Scientist: The target is small ribosomal subunit protein bS6, with this sequence: MRKYELLCILKTGFDIESSDQTIASIENAIKGFNGSILITNKIGRKKLAYDIAKNRDAFYVVFDIEIGAEKIIELKRYLKLNETVLRSFVLIKKEKPAKTASRSAMSAN

The starting minibinder is: GYKYRVVLKYEGEEAVAVEFEAKNKDSGGYFPDVQRIDDTTIILYPIELYGEEPPPITIRNFPSELINKELELVVIDEDGDEYIQDLTVQ

Co-folded model of the target and the binder:
């Protein structure tokens, strides 16, 4: 199990309920891959810097999840095939092993 | 501010890197959009999620042979933590 941040940029429907339905579908997919959702952060509607697939705004949501590294490929595929997901990004936080322990977060004591 | 190194890798090899400085640690992690200006110039657009919008990052020495190739965008913060996402420049 590893921790990931998943940013999803969703199509804005004619109402907010379509975004909530997409969010629920993504959460169910994560659970179906034996993952768990630690936080769902609905950032909200944001104007795009430039159009993505003819959309001028989108709904942004960030999920903090724990999921097996072997399942992340399946999750990415699900997100790519989901018609309401314009873009998705999986951020893997790789903590660099401390070469000098005094410089790590522990040395900030 | 917070100093970040943005690296584009092709097949595990560093192809180009640039440094930038962000006001807040939370603003340095996500570049969901890329725009190609010409064969050697691209702009990475960050997302303002939690606060002040960070500026776009311009890369002027983008190797033109990497257009349409699958790349990794690696953001490395001051602590050496890496934040990795896939990227294709079209």
């Amino acid at each position: 199990m590893r921790k990931y941040e998943l940013l999803c940029i969703l199509k804005t429907g004619f109402d907010i309920e379509s975004s909530d339905q997409t969010i629920a579908s993504i959460e169910n997919a994560i659970k179906g891959f034996n993952g768990s959702i630690l936080i769902t952060n609905k950032i909200g509607r944001k104007k795009l810097a430039y159009d993505i697939a003819k959309n001028r705004d989108a709904f942004y949501v960030v999920f903090d999840i724990e999921i097996g590294a072997e399942k992340i490929i399946e999750l990415k595929r699900y997100l790519k095939l989901n018609e309401t997901v314009l873009r998705s990004f999986v951020l893997i936080k790789k903590e660099k092993p401390a070469k000098t322990a005094s410089r790590s977060a522990m040395s900030a004591n | 501010g917070y100093k970040y190194r943005v690296v584009l890798k092709y097949e595990g090899e560093e192809a180009v890197a640039v440094e930038f400085e962000a006001k807040n640690k939370d603003s340095g992690g996500y570049f969901p959009d890329v725009q190609r200006i010409d064969d050697t110039t691209i702009i990475l657009y960050p997302i303002e999620l939690y606060g002040e919008e960070p500026p776009p990052i311009t890369i002027r020495n983008f190797p033109s042979e990497l257009i349409n190739k699958e790349l990794e965008l690696v953001v490395i913060d001051e602590d050496g933590d890496e934040y990795i996402q896939d990227l294709t420049v079209q």

All structures and binding outcomes here are computed, and would take experiments to confirm.

What happens with asparagine in place of the binder's Asp39?

Colleague: That candidate ranks worse than the start. Asp39 sits in a loop with no stable contact to the target, and once its charge is removed the binder cannot be placed reliably. The contacts don't explain the loss. The starting sequence remains the working design.

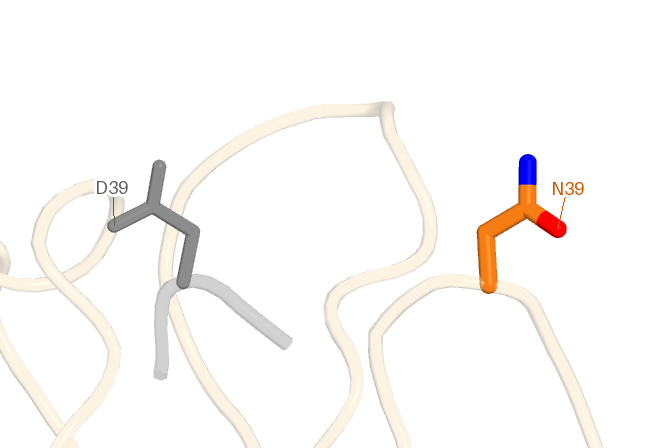
Asparagine in place of binder Asp39 is overlaid on the earlier pose, with the old side chain gray and the new one orange; target residues, blue in close-ups, are too distant to appear. Only one of the repeated predictions is pictured each time, with dashes for its possible hydrogen bonds; a bond that most other predictions lack is treated as absent in the text.

Scientist: How about phenylalanine in place of Asp33, valine in place of Gln35 and leucine in place of the binder's Tyr50?

Colleague: Predicted binding is essentially unchanged, and the swaps are not kept. Asp33 and Gln35, on the binder's third strand, lie against the target's Tyr50. The binder's own Tyr50, in a loop, hydrogen-bonds to target Asn41 and rests on Ile43. The hydrophobic replacements cannot form side-chain hydrogen bonds, but the modelled complex is too uncertain to show whether new packing compensates.

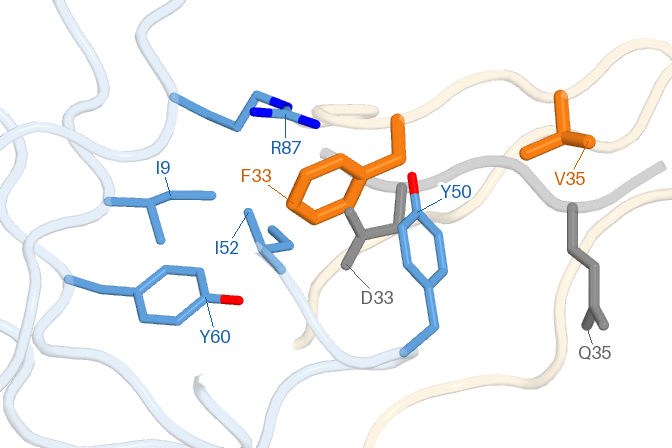
Phenylalanine in place of binder Asp33 and valine in place of Gln35 appear with target Ile9, Tyr50, Ile52, Tyr60 and Arg87.

Scientist: And asparagine in place of Gly80, on the binder's seventh strand?

Colleague: It scores below the working design. Gly80 only grazes target Lys94 and Lys96, and the variant has no dependable bound arrangement. Glycine may allow a backbone shape or close approach that asparagine hinders, though that is an inference.

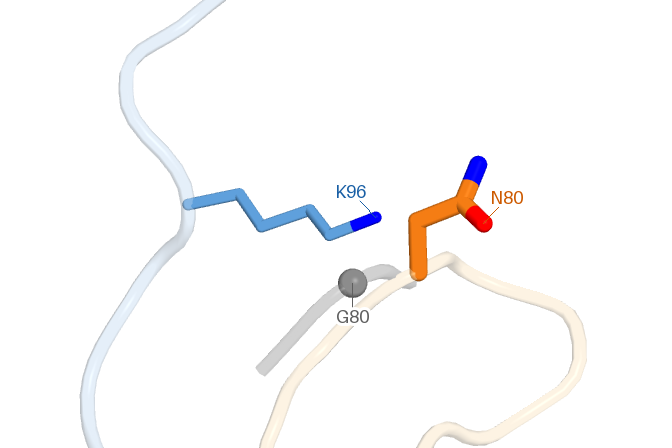
Asparagine in place of binder Gly80 is shown beside target Lys96.

Scientist: Suppose the binder takes lysine in place of Phe31, isoleucine in place of Leu49 and arginine in place of Gln85.

Colleague: Predicted affinity falls. In the binder's loops, Phe31 brushes target Phe89 and Leu49 leans on target Ile43, while Gln85 meets Phe89 from the seventh strand. Where the replacements settle is unclear. Added positive charge near a hydrophobic patch may be unwelcome, but no single swap can be blamed.

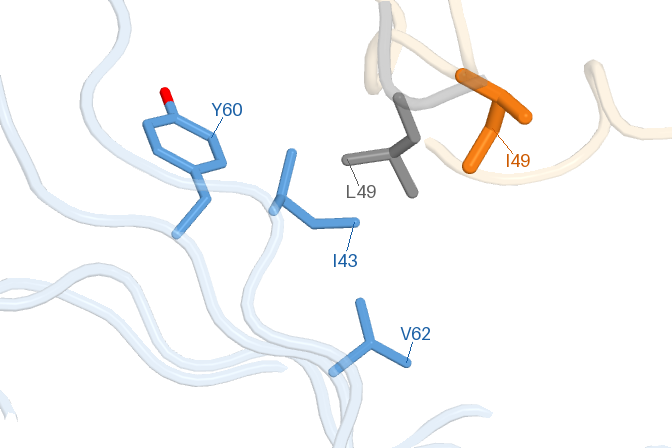
Isoleucine in place of binder Leu49 is overlaid on the earlier pose near target Ile43, Tyr60 and Val62.

Scientist: What about arginine in place of Ile47, glutamate in place of Asp81 and threonine in place of Ile84?

Colleague: Predicted binding is reduced. The binder's loop residue Ile47 lies against target Tyr60, and its strand residues Asp81 and Ile84 against target Lys93 and Lys94, respectively. The new contacts can't be trusted. Both isoleucines give way to more polar residues, which plausibly sacrifices packing on an aromatic ring and a lysine's hydrocarbon stem.

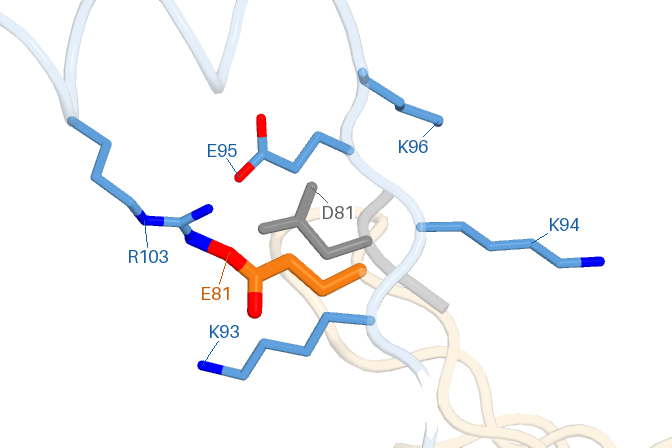
Glutamate in place of binder Asp81 is drawn with target Lys93, Lys94, Glu95, Lys96 and Arg103.

Scientist: What does arginine in place of Tyr30 do?

Colleague: It ranks better and becomes the working design. In this binder loop, tyrosine hydrogen-bonds to target Glu5 and touches Leu7 and Leu91. Arginine instead forms a salt bridge with Glu5 and lies against target Phe89. Its long stem and positive tip seem well suited to an acidic residue bordering a hydrophobic patch. The gain comes even though binder Leu49 loses contact with target Ile43.

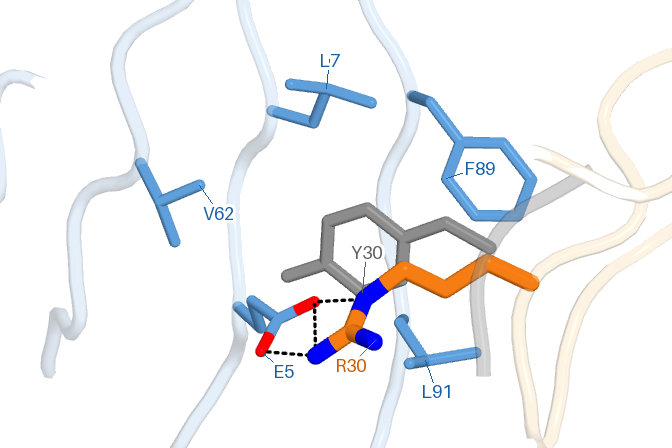
Arginine in place of binder Tyr30 is shown among target Glu5, Leu7, Val62, Phe89 and Leu91.

Scientist: With Arg30 carried forward, what about phenylalanine in place of Tyr83 and glutamate in place of Gln85?

Colleague: That candidate scores far below the working design. On the binder's seventh strand, Tyr83 rests on target Leu91 and Lys93, and Gln85 on target Phe89. The swaps remove a hydroxyl and put a negative charge near nonpolar surface. Either might be costly, and no reliable complex emerges to help distinguish them.

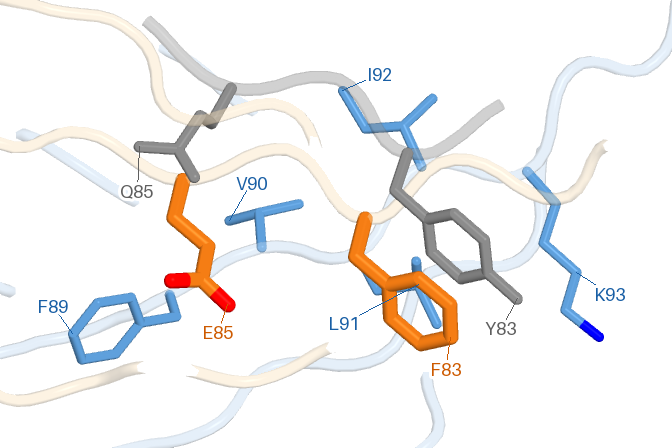
Phenylalanine in place of binder Tyr83 and glutamate in place of Gln85 appear with target Phe89 through Lys93.

Scientist: And asparagine in place of the binder's Glu53?

Colleague: Predicted affinity stays about level, so the swap is not adopted. This loop glutamate has no lasting partner, and asparagine only skims target Lys46 and Ala49. Binder Tyr45 gains packing against target Tyr50, and binder Leu49 moves from target Tyr60 to Val62, with no evident net benefit.

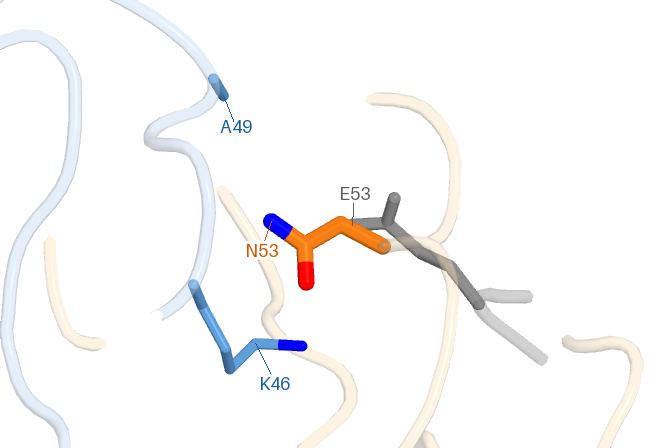
Asparagine in place of binder Glu53 is drawn near target Lys46 and Ala49.

Scientist: How does the binder fare with methionine in place of Arg30, arginine in place of Glu48 and glutamate in place of Asp81?

Colleague: It ranks worse. Met30 gives up the salt bridge to target Glu5 and finds no stable contact. Loop residue Glu48 has a backbone hydrogen bond to target Lys46, whereas Arg48 hardly reaches that lysine, perhaps because like charges repel. Glu81 does gain a salt bridge with target Lys93, but apparently this cannot offset the losses.

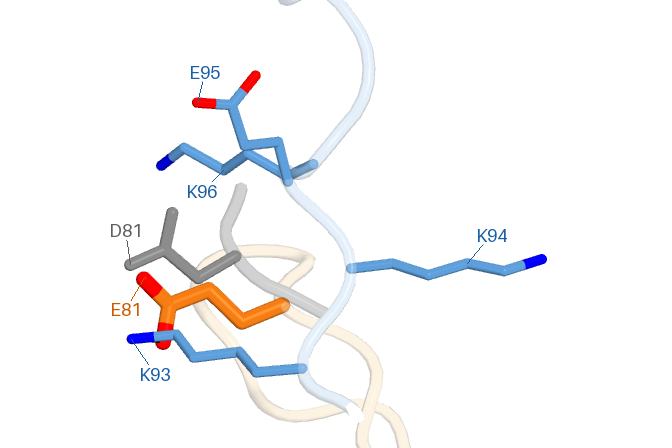
Glutamate in place of binder Asp81 is shown with target Lys93, Lys94, Glu95 and Lys96.

Scientist: What about glutamate in place of Arg30, by itself?

Colleague: Predicted affinity falls sharply, and the binder's placement becomes uncertain. Arg30 pairs with target Glu5 and lies on Phe89. Reversing its charge would set one acid beside another, so lost attraction and added repulsion are a likely explanation.

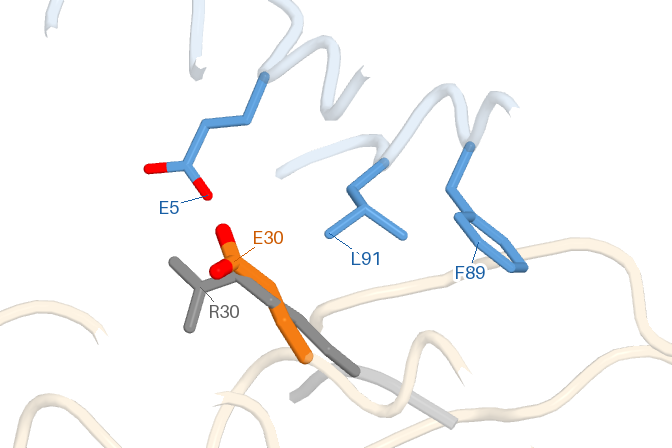
Glutamate in place of binder Arg30 appears with target Glu5, Phe89 and Leu91.

Scientist: And glutamine in place of Arg30, together with glutamate in place of Asp33?

Colleague: Predicted binding is greatly reduced. In the working design, binder Arg30 and Asp33 form salt bridges with target Glu5 and Arg87, respectively. Neutral glutamine cannot preserve the first, and the longer glutamate might disturb the second. With no trustworthy structure for this pair of swaps, both ideas remain tentative.

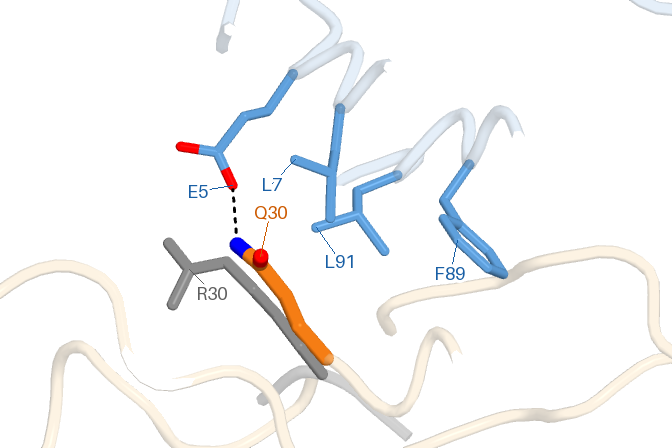
Glutamine in place of binder Arg30 is drawn with target Glu5, Leu7, Phe89 and Leu91.

Scientist: What if asparagine in place of Glu53 comes with glutamate in place of Asp86?

Colleague: The pair ranks far better, and both swaps enter the working design. Binder Asn53 now hydrogen-bonds to target Lys46, while Glu86, on the seventh strand, only brushes target Lys76, as aspartate does. Binder Phe31 gains packing against target Glu5 and Leu7, and Arg30 shifts from target Phe89 to Leu91, although binder Ile47 leaves target Leu7 and Tyr60. Better seating of Phe31 may contribute. Asn53 alone makes little difference, so the gain seems to need Glu86, either by itself or in combination.

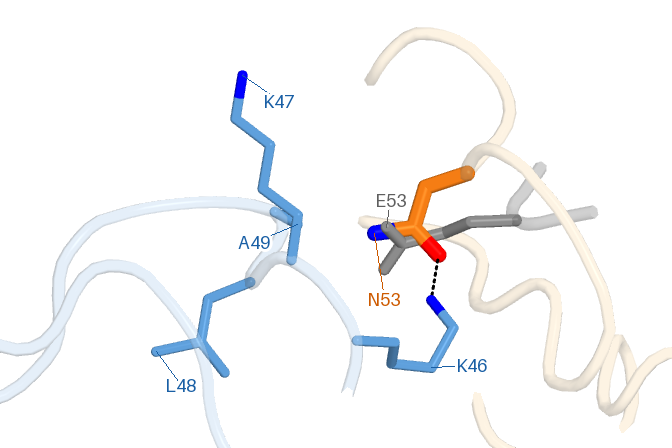
Asparagine in place of binder Glu53 is shown near target Lys46, Lys47, Leu48 and Ala49, with the old binder overlaid on the new pose.

Scientist: From there, what about isoleucine in place of Arg30, glutamate in place of Phe31 and glutamate in place of Asp81?

Colleague: This candidate ranks far worse. Binder Arg30 supplies the salt bridge to target Glu5, and Phe31 nestles among target Glu5, Leu7, Phe89 and Leu91. Binder Asp81 pairs with target Lys93 and hydrogen-bonds to the backbone of Lys96. The variant's arrangement is unresolved, but removing the positive charge and putting an acid into that largely hydrophobic patch both look unfavorable.

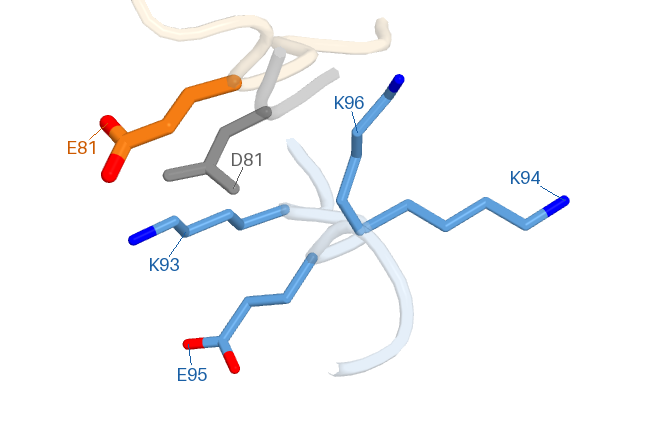
Glutamate in place of binder Asp81 is overlaid on the earlier pose beside target Lys93, Lys94, Glu95 and Lys96.

Scientist: What comes of aspartate in place of the binder's Glu11?

Colleague: Predicted affinity falls steeply. Neither residue makes a persistent contact from this loop. Elsewhere, binder Phe31 loses its packing with target Glu5, Leu7 and Phe89, while binder Pro32 comes against Phe89. That rearrangement could account for the drop, but the contacts don't show how shortening residue 11 would cause it.

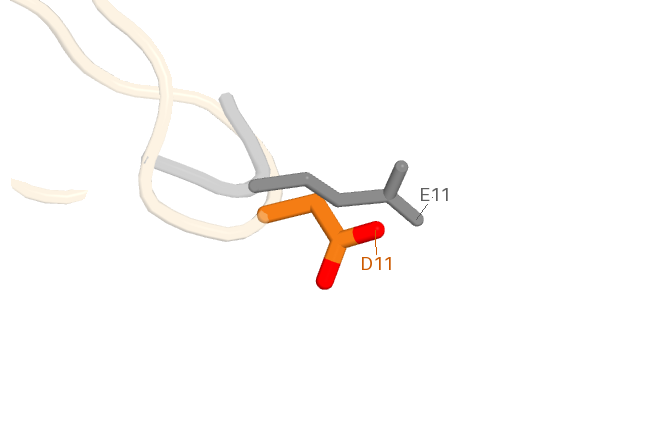
Aspartate in place of binder Glu11 is shown with the old binder overlaid on the new pose and no target residue near enough to draw.

Scientist: And histidine in place of Tyr45, on the binder's fourth strand?

Colleague: It scores far below the working design. Tyrosine lies against target Ala49 and Tyr50, while the smaller, more polar histidine holds no steady contact. The binder shifts: its Pro32 meets target Phe89 and its Ile47 meets Leu7 and Tyr60, but its Arg30 leaves Leu91 and its Phe31 leaves Glu5 and Leu7. Tyr45 may therefore help orient the whole interface.

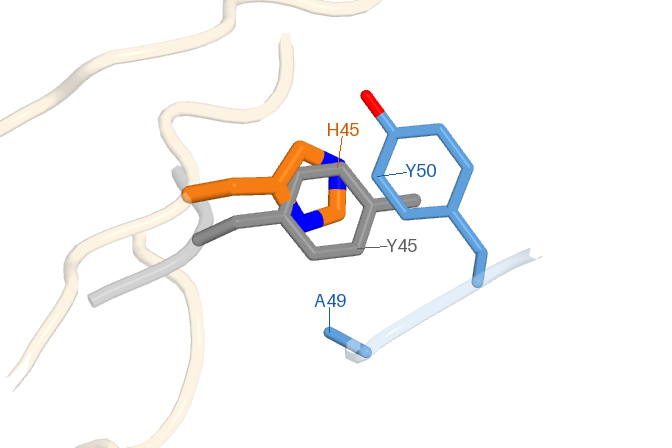
Histidine in place of binder Tyr45 appears beside target Ala49 and Tyr50.

Scientist: How about valine in place of Ala22, isoleucine in place of Pro32 and proline in place of Glu52?

Colleague: Predicted binding is greatly improved, and all three join the working design. Binder positions 22, on the second strand, and 52, in a loop, have no stable target contact before or after. Position 32, on the third strand, only grazes target Phe89 either way.

The benefit is probably indirect. Valine and isoleucine favor strands, and proline can stiffen a loop, though no swap is isolated here. Binder Phe31 extends its packing to target Leu6 and Val62, and Ile47 regains target Leu7. Meanwhile, binder Asp33 loses its packing on target Tyr50 and its salt bridge to Arg87, and binder Glu48 loses its backbone hydrogen bond to target Lys46.

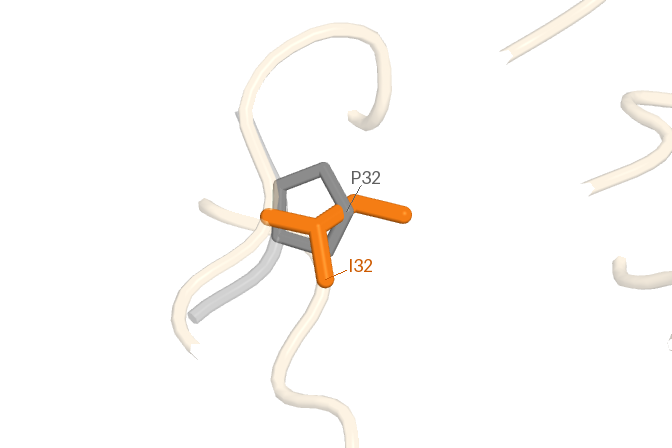
Isoleucine in place of binder Pro32 is shown with no target residue close enough to include.

Scientist: What about glutamate in place of Asp33, alanine in place of Glu48 and asparagine in place of Asp81?

Colleague: That ranks worse and is not kept. Binder Glu33 retains the hydrogen bond to target Tyr50 and adds a salt bridge to Arg87. However, Ala48 and Asn81 forfeit salt bridges to target Lys46 and Lys93, although both make hydrogen bonds involving backbone atoms. Binder Gln35 also loses its hold on target Tyr50. The lost charge pairs may outweigh the new one, but the swaps' effects cannot be separated.

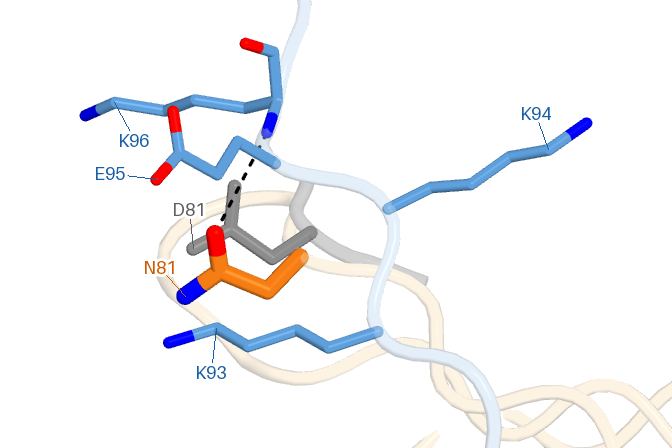
Asparagine in place of binder Asp81 is drawn with target Lys93, Lys94, Glu95 and Lys96.

Scientist: Which design comes out best overall?

Colleague: The one carrying Val22, Arg30, Ile32, Pro52, Asn53 and Glu86. It ranks far better than the start, and its interface is predicted with confidence. Its sequence is: GYKYRVVLKYEGEEAVAVEFEVKNKDSGGRFIDVQRIDDTTIILYPIELYGPNPPPITIRNFPSELINKELELVVIDEDGDEYIQELTVQ

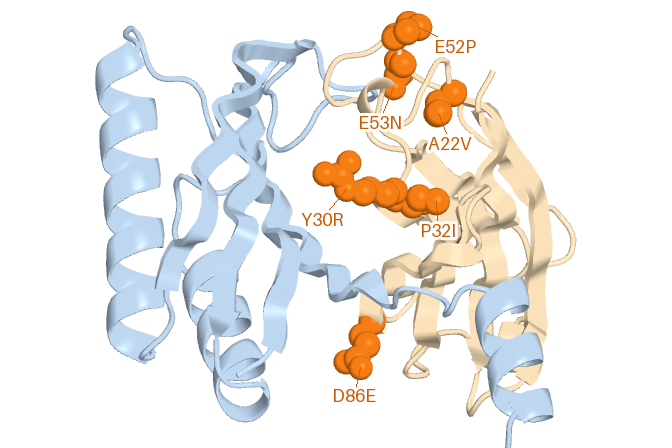
The whole final complex shows the target in pale blue and the binder in pale orange, with side chains that differ from the start as orange spheres.

Scientist: So what does this target want from a binder?

Colleague: The predictions favor a long, positive side chain at binder position 30, with arginine pairing to target Glu5. Beside it, they favor the aromatic Phe31 seated in the target's hydrophobic patch of Leu6, Leu7, Val62, Phe89 and Leu91, with binder Ile47 packing alongside. Tyrosine at binder position 45 suits target Ala49 and Tyr50, while binder Asp33 and Gln35 hydrogen-bond to that target tyrosine. Single swaps support positions 30 and 45 most directly.

The target's lysines appear to welcome acids, with binder Glu48 facing Lys46 and Asp81 facing Lys93, though that evidence comes from combined swaps. Binder Glu82 and Ile84 pair backbone to backbone with target Lys94 and Ile92, while binder Tyr83 and Gln85 cover target Leu91.

The predictions argue against an acid at binder position 30, histidine at 45, and combinations that put a charge at 31 or neutralize 48 and 81. They also favor keeping Glu11, Asp39 and Gly80, where even modest swaps reduce predicted binding despite little or no direct contact.